Student: The target is a DUF4160 domain-containing protein from Enterobacterales: MEHFFMPVILRIKGYIFFFYSNEGTPREPKHIHVRNTDAEAKFWLIPFVTLARNAGFSPRERNELENYVKQYRKLFIEAWYGYFS

The starting nanobody, numbered sequentially along its chain, is: QVQLVESGGGLVQPGGSLRLSCAASGFTLSKYAMNWVRQPPGKGLEWVSGINGSGDRTVYADSVEGRFTIIRDNDKKMVYLQMTSLKTEDTAVYYCAKDRGSNIIFAQLEAPHEGQGTQVTVSS

Backbone model:
């Protein structure tokens, strides 16, 4: 049985960057979720990278994640287009 | 059965140019987005660029945008990476990678790659 798909966009240092398959309806701004075993966060991609929500990542981890999201922002936006368009 | 053979790497001075080639076989190239990734010495893999199946959408990492151009030729079953204004930081083994479908998603940065890659060394 096929339930929710969580397309994984990037795996780096034990972090998983992904979308939930039911995003884009209703119309939220483009964003990316990130998790590890114990924590999760959401970052807006538009108009620039900002933290939307954090559950369990430390300030140091958040800074590292923000840098990854900035580095791969264009890939995440393109992947959003390809998945939700 | 999927095979990707990278070539065109070499030693080049900073500011120089190279064109990498990726010969694809064992699948219908036009049905898949294609990506270039690279592995700098002693570091992990880094995504460089992607092109969708039809070729009308391209995307680049910030570190290479404006200097690199990804190109596909579906008739010849080739993907290219035209590199200009090369920097020492571009030194790496470059691999091409098949995406999961016609859109650029690239979910497999840590997965094994199909080809052996091609070495690019930028040094004075």

Tutor: Nothing here is measured in an experiment, so all structures and effects on binding are computed predictions.

Student: What happens in the first round, with Q to D at position 108 in the binder's CDR3 loop?

Tutor: The variant is a better predicted binder and becomes the reference, the design we build on and compare against. Q108 has no lasting contact, whereas D108 rests against the target's R11 and forms a salt bridge with it. The binder's A107 also gains a backbone hydrogen bond to R11, so the shorter side chain may help seat the loop along that target strand.

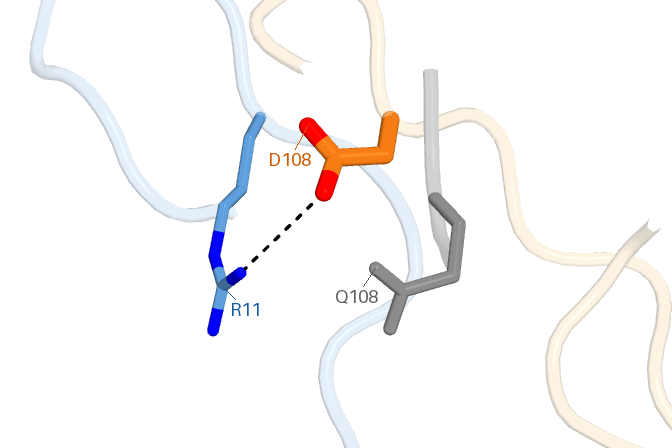
Q to D at position 108 beside the target's R11, with the old side chain gray, the new one orange and the target blue. Each close-up shows one of several predicted models, with close polar atoms joined by dashes; some don't hold up in repeat predictions, and the text doesn't count them.

Student: What about R to S at position 57, in CDR2?

Tutor: It scores below the reference, so R57 stays. Arginine forms a salt bridge with E78 on a target helix, while serine offers only a hydrogen bond. Several other contacts shift, but losing that long, charged reach is the likely cost.

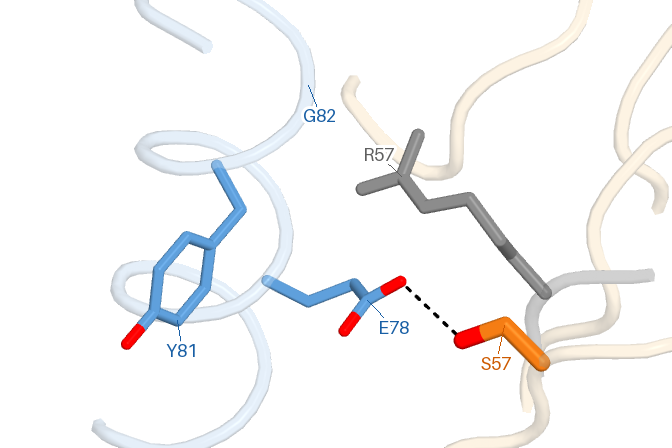
R to S at position 57, with the target's E78, Y81 and G82.

Student: Suppose we combine R to K at position 57, T to Q at position 58 and R to K at position 100?

Tutor: The modelled interaction gets weaker, and none is kept. K57 retains the positive charge but only grazes the target's E78. Position 58 loses its faint contact with E78, and position 100 no longer holds a like charge near the target's R11. The missing salt bridge is a plausible cause, though the three replacements cannot be separated.

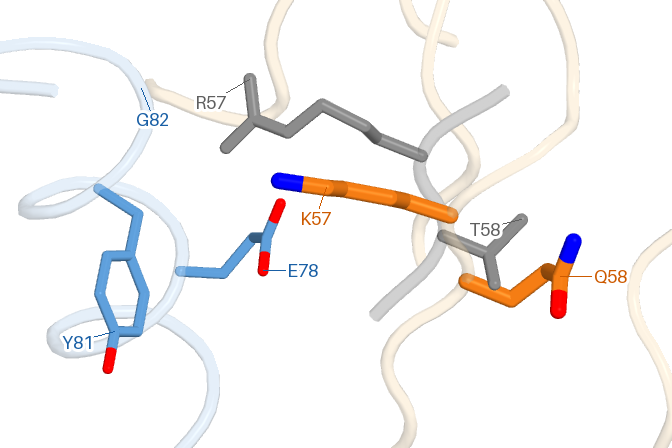
R to K at position 57 and T to Q at position 58, with the target's E78, Y81 and G82.

Student: How does the binder fare with F to M at position 106, A to K at position 107 and L to V at position 109?

Tutor: It is a far poorer predicted binder, so the reference stands. In the reference, F106 lies against the target's V8 and I9, and L109 against L10 and I12, while A107 and L109 pair with the target's backbone like a neighbouring strand. The variant cannot be placed reliably, so its contacts are unknown. Together the replacements may disrupt that pairing.

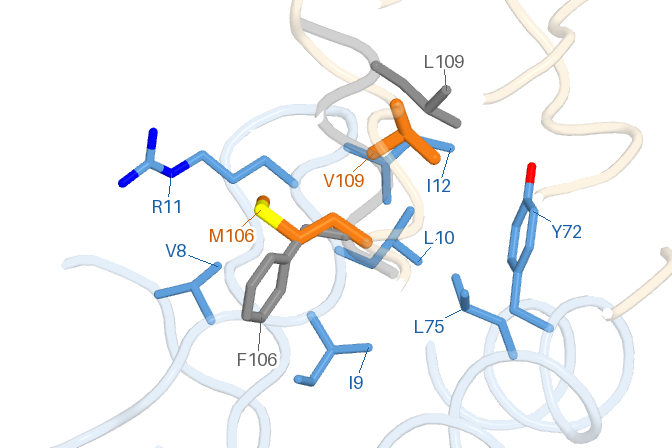
L to V at position 109 and F to M at position 106, laid onto the reference pose, with the target's V8 to I12, Y72 and L75.

Student: And E to D at position 110?

Tutor: This scores far above the reference and takes its place. E110 touches the target's R11 and I12 and hydrogen-bonds to the backbone of K13 and G14. D110 gives up the R11 contact, keeps the rest and adds a hydrogen bond to the backbone of I12. The binder's L109 also reaches the target's Y72. Since the charge is unchanged, the shorter side chain probably fits better where the target's strand turns into a loop.

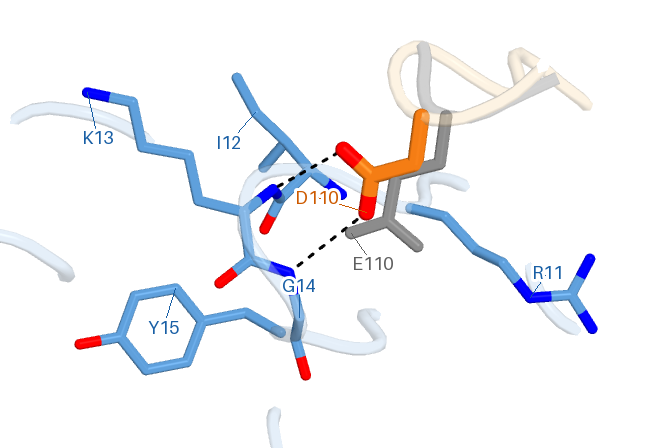
E to D at position 110, with the target's R11, I12, K13, G14 and Y15.

Student: This round has F to Q at position 106, D to N at position 108 and L to V at position 109. What is predicted?

Tutor: The modelled interaction gets much weaker, and all three are set aside. Q106 still touches the target's I9 but trades packing against V8 for a hydrogen bond to its backbone. N108 stays against the target's R11 without a salt bridge. V109 keeps its backbone bond and its contact with the target's I12, yet loses L10 and Y72. Thinner hydrophobic packing may matter, but no single replacement can be blamed.

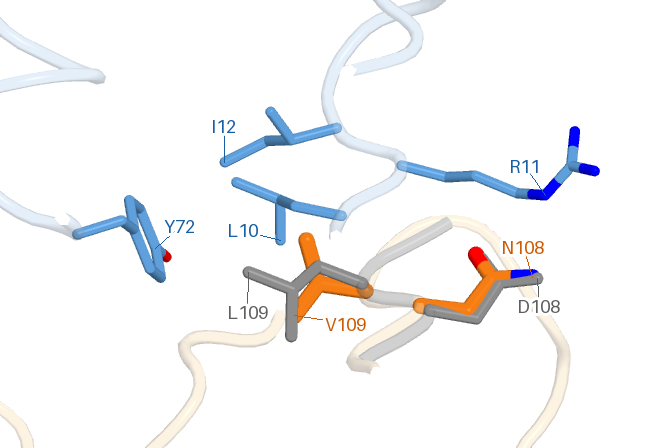
L to V at position 109 and D to N at position 108, with the target's L10, R11, I12 and Y72.

Student: What does D to G at position 108 do alone?

Tutor: That variant is expected to be a much weaker binder and is dropped. Glycine loses both the packing and the salt bridge with the target's R11. The binder's D110 picks up a salt bridge to R11, but A107 and L109 lose their backbone hydrogen bonds to the target strand. Glycine's flexibility probably lets the loop slip out of its paired shape.

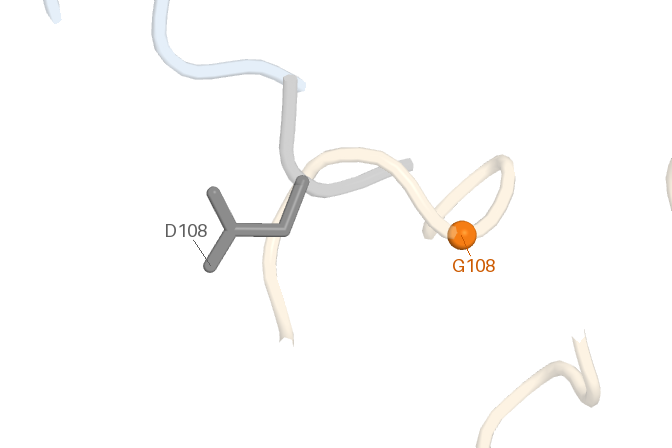
D to G at position 108, with the earlier binder laid onto the new pose and no target residue near enough to draw.

Student: How about G to T at position 101, F to T at position 106 and D to N at position 108?

Tutor: The combination is a better predicted binder, and all three carry forward with D110. Position 101 has no stable target contact before or after. T106 keeps the target's I9 but loses V8, and N108 touches the target's R11 without the salt bridge. On the target helix, the binder's I104 shifts from E78 to A79 and Y83, while N103 lets go of G82.

These contacts do not clearly explain the gain. Threonine favors extended backbones and might steady the loop, but no one replacement earns the credit. The salt bridge at 108 does appear dispensable in this setting.

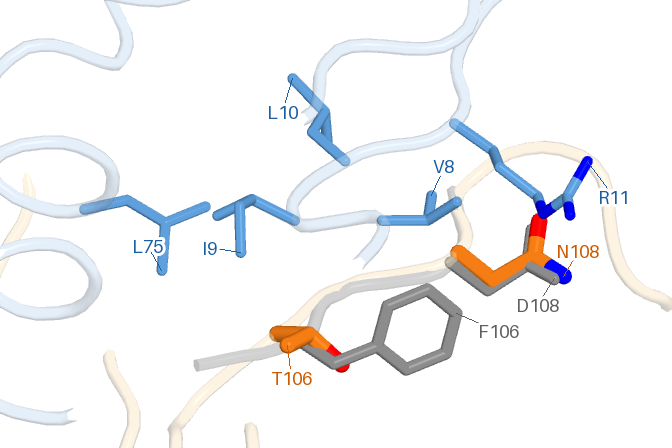
F to T at position 106 and D to N at position 108, with the target's V8 to R11 and L75.

Student: What if the charge is reversed, with D to K at position 110?

Tutor: It scores below the reference, and D110 remains. Lysine lies along the target's R11, I12 and K13 but lacks aspartate's hydrogen bonds to the backbone of K13 and G14. A carboxylate can accept bonds from backbone NH groups and lysine's side chain cannot, which likely outweighs the added packing.

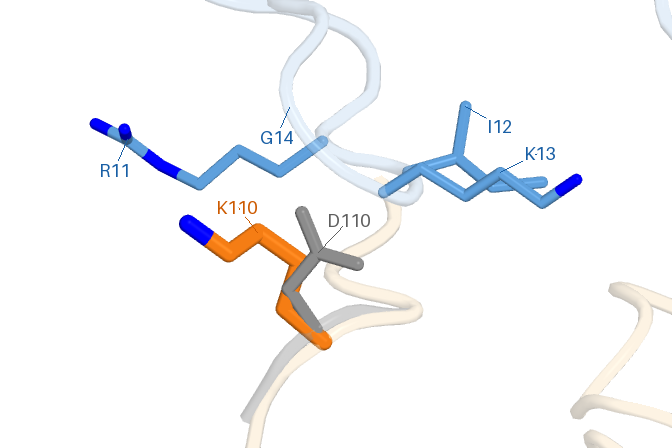
D to K at position 110, with the target's R11, I12, K13 and G14.

Student: Where does A to D at position 107 land?

Tutor: It scores far below the reference, so alanine is kept. A107 makes backbone hydrogen bonds with the target's I9 and R11, while the variant has no trustworthy predicted placement. In the reference this position sits near hydrophobic target residues such as L10 and L75, so a larger, charged side chain is probably hard to accommodate.

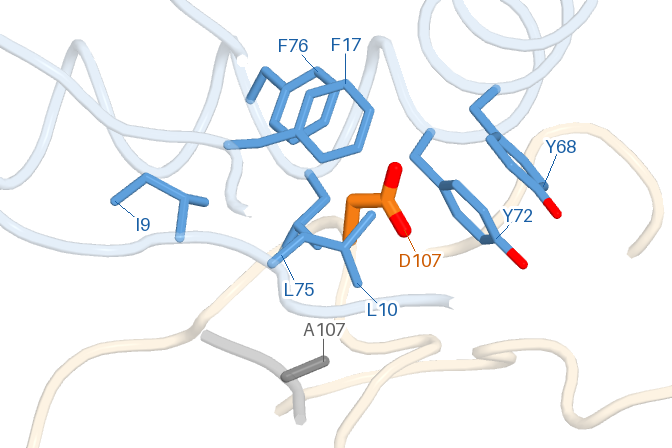
A to D at position 107, laid onto the reference pose, with the target's I9, L10, F17, Y68, Y72, L75 and F76.

Student: And R to I at position 100?

Tutor: The modelled interaction is about the same, and the reference is unchanged. R100 only brushes the target's V8, and isoleucine makes no persistent contact. This side chain seems to contribute little to the interface.

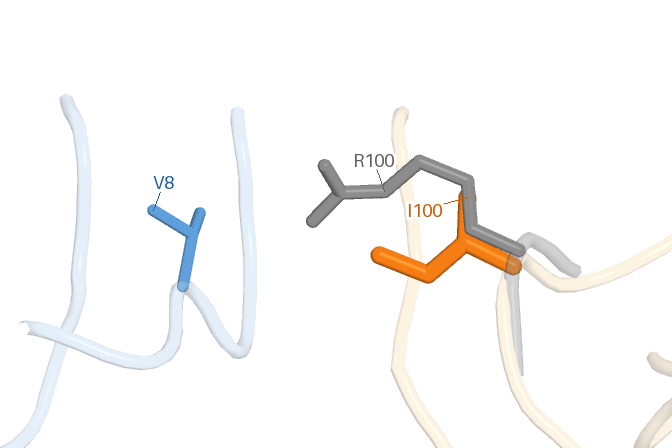
R to I at position 100, with the target's V8.

Student: What comes of T to S at position 106?

Tutor: It scores roughly level with the reference, which keeps T106. Both side chains touch the target's I9, so threonine's extra methyl group appears unnecessary. A few contacts with the target helix rearrange, with no evident net effect.

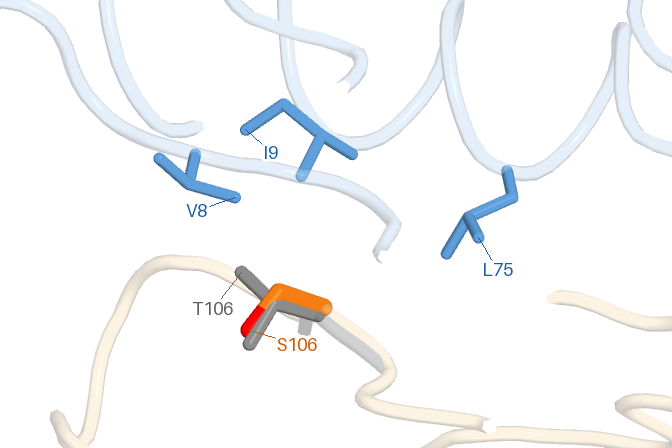
T to S at position 106, with the target's V8, I9 and L75.

Student: What about V to W at position 59, just past CDR2?

Tutor: The result is a far poorer predicted binder, and V59 stays. Valine fits against both K74 and E78 on the target helix, while tryptophan touches only E78. The binder's D62 also loses its salt bridge to K74, and R57 its contact with the target's Y81. The bulky ring may push this face of the nanobody away from the helix.

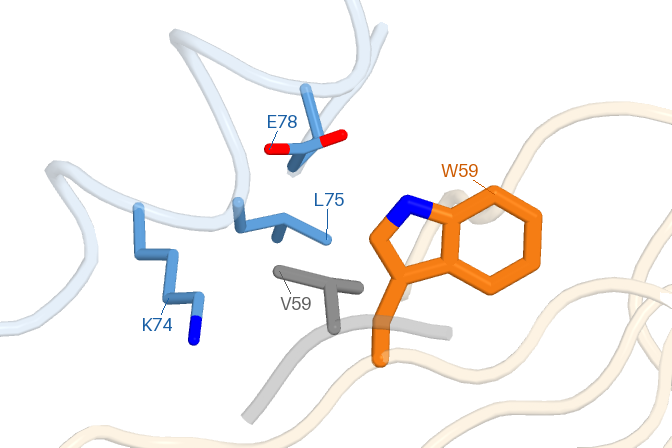
V to W at position 59, with the target's K74, L75 and E78.

Student: How does a round with R to W at position 57, V to H at position 59 and N to Q at position 108 turn out?

Tutor: This design is expected to be a much weaker binder and is not kept. W57 touches the target's G82 in place of arginine's contacts with E78 and Y81. H59 keeps the target's E78 but loses K74, and Q108 still meets R11. The binder's D62 and E46 also lose their links to the target's K74 and Q71, respectively. A looser hold on the helix is a reasonable reading, though each replacement's share is unknown.

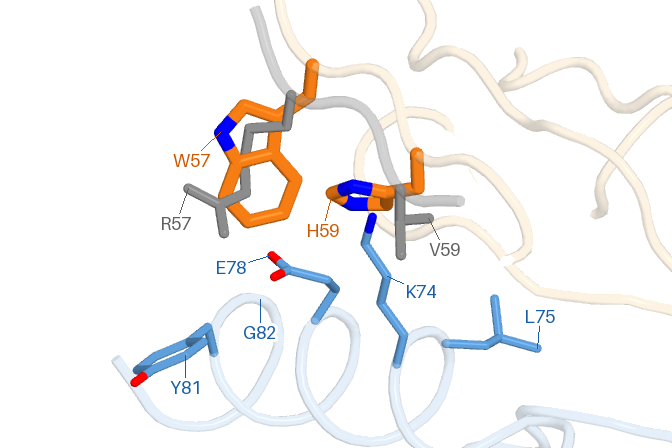
V to H at position 59 and R to W at position 57, with the target's K74, L75, E78, Y81 and G82.

Student: And N to Q at position 108 by itself?

Tutor: The modelled interaction gets weaker, so N108 is retained. Both amides rest against the target's R11. With glutamine, however, the binder's D110 loses its hydrogen bond to the target's G14, and E46 loses its bond to the target's Q71, despite some new packing elsewhere. The extra length may nudge the loop out of position, which agrees with aspartate scoring above glutamine earlier.

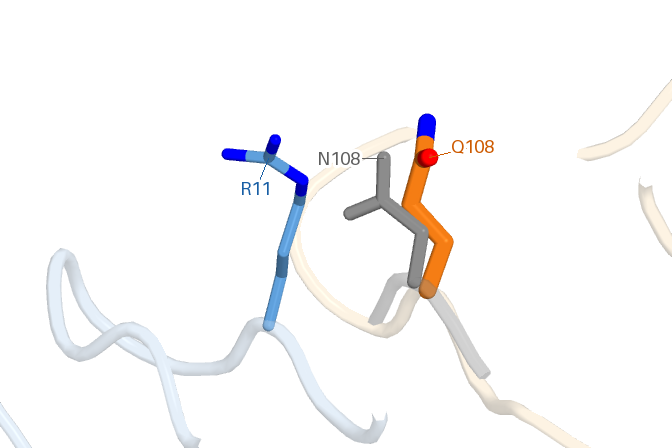
N to Q at position 108, with the target's R11.

Student: What follows from L to T at position 109?

Tutor: It scores far below the reference, and leucine stays. Threonine preserves the backbone pairing with the target's R11 and adds another hydrogen bond there, but loses leucine's packing against L10 and I12. The polar bond apparently cannot make up for that hydrophobic contact. Both combinations containing the shorter V109 are consistent with this reading.

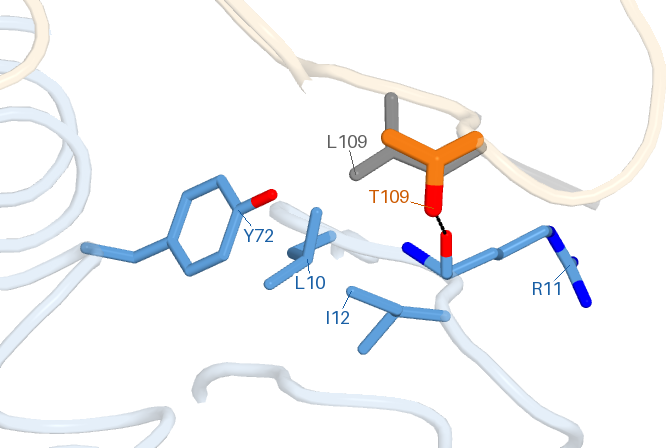
L to T at position 109, with the target's L10, R11, I12 and Y72.

Student: Which design is best overall?

Tutor: The reference from the eighth round, which is a far better predicted binder than the start and has a confidently modelled interface: QVQLVESGGGLVQPGGSLRLSCAASGFTLSKYAMNWVRQPPGKGLEWVSGINGSGDRTVYADSVEGRFTIIRDNDKKMVYLQMTSLKTEDTAVYYCAKDRTSNIITANLDAPHEGQGTQVTVSS

Relative to the start, it carries G to T at position 101, F to T at position 106, Q to N at position 108 and E to D at position 110.

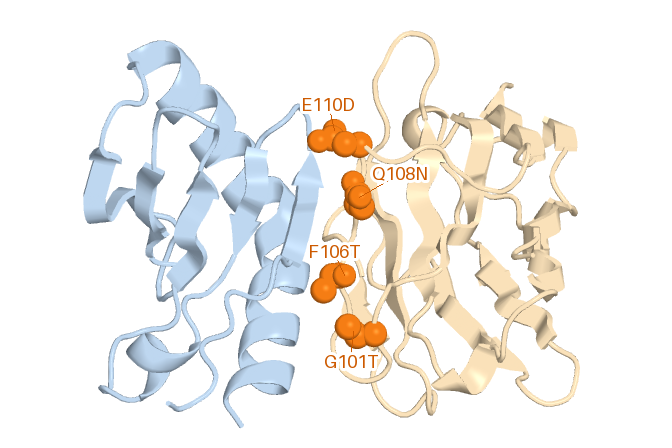
The whole final complex, with the target pale blue, the binder pale orange and the side chains that differ from the start as orange spheres.

Student: So what does this target want from a binder?

Tutor: The predictions favor a CDR3 that pairs with the target strand at I9 and R11, through the backbones of a small A107 and a hydrophobic L109 long enough to cover the target's L10 and I12. They favor a short polar side chain at 108, asparagine or aspartate, and aspartate at 110 to meet the backbone of the target's K13 and G14. Position 106 accepts threonine or serine, and 100 accepts arginine or isoleucine.

On the target helix, they favor the binder's R57 against E78 and Y81, and a compact V59 that lets D62 reach K74. The binder's W47 and I104 add packing there, and E46 and E65 add polar contacts, though these four are never varied. The predictions argue against bulk at 59, serine at 57, aspartate at 107, glycine or glutamine at 108, a short polar residue at 109, and longer or positive side chains at 110.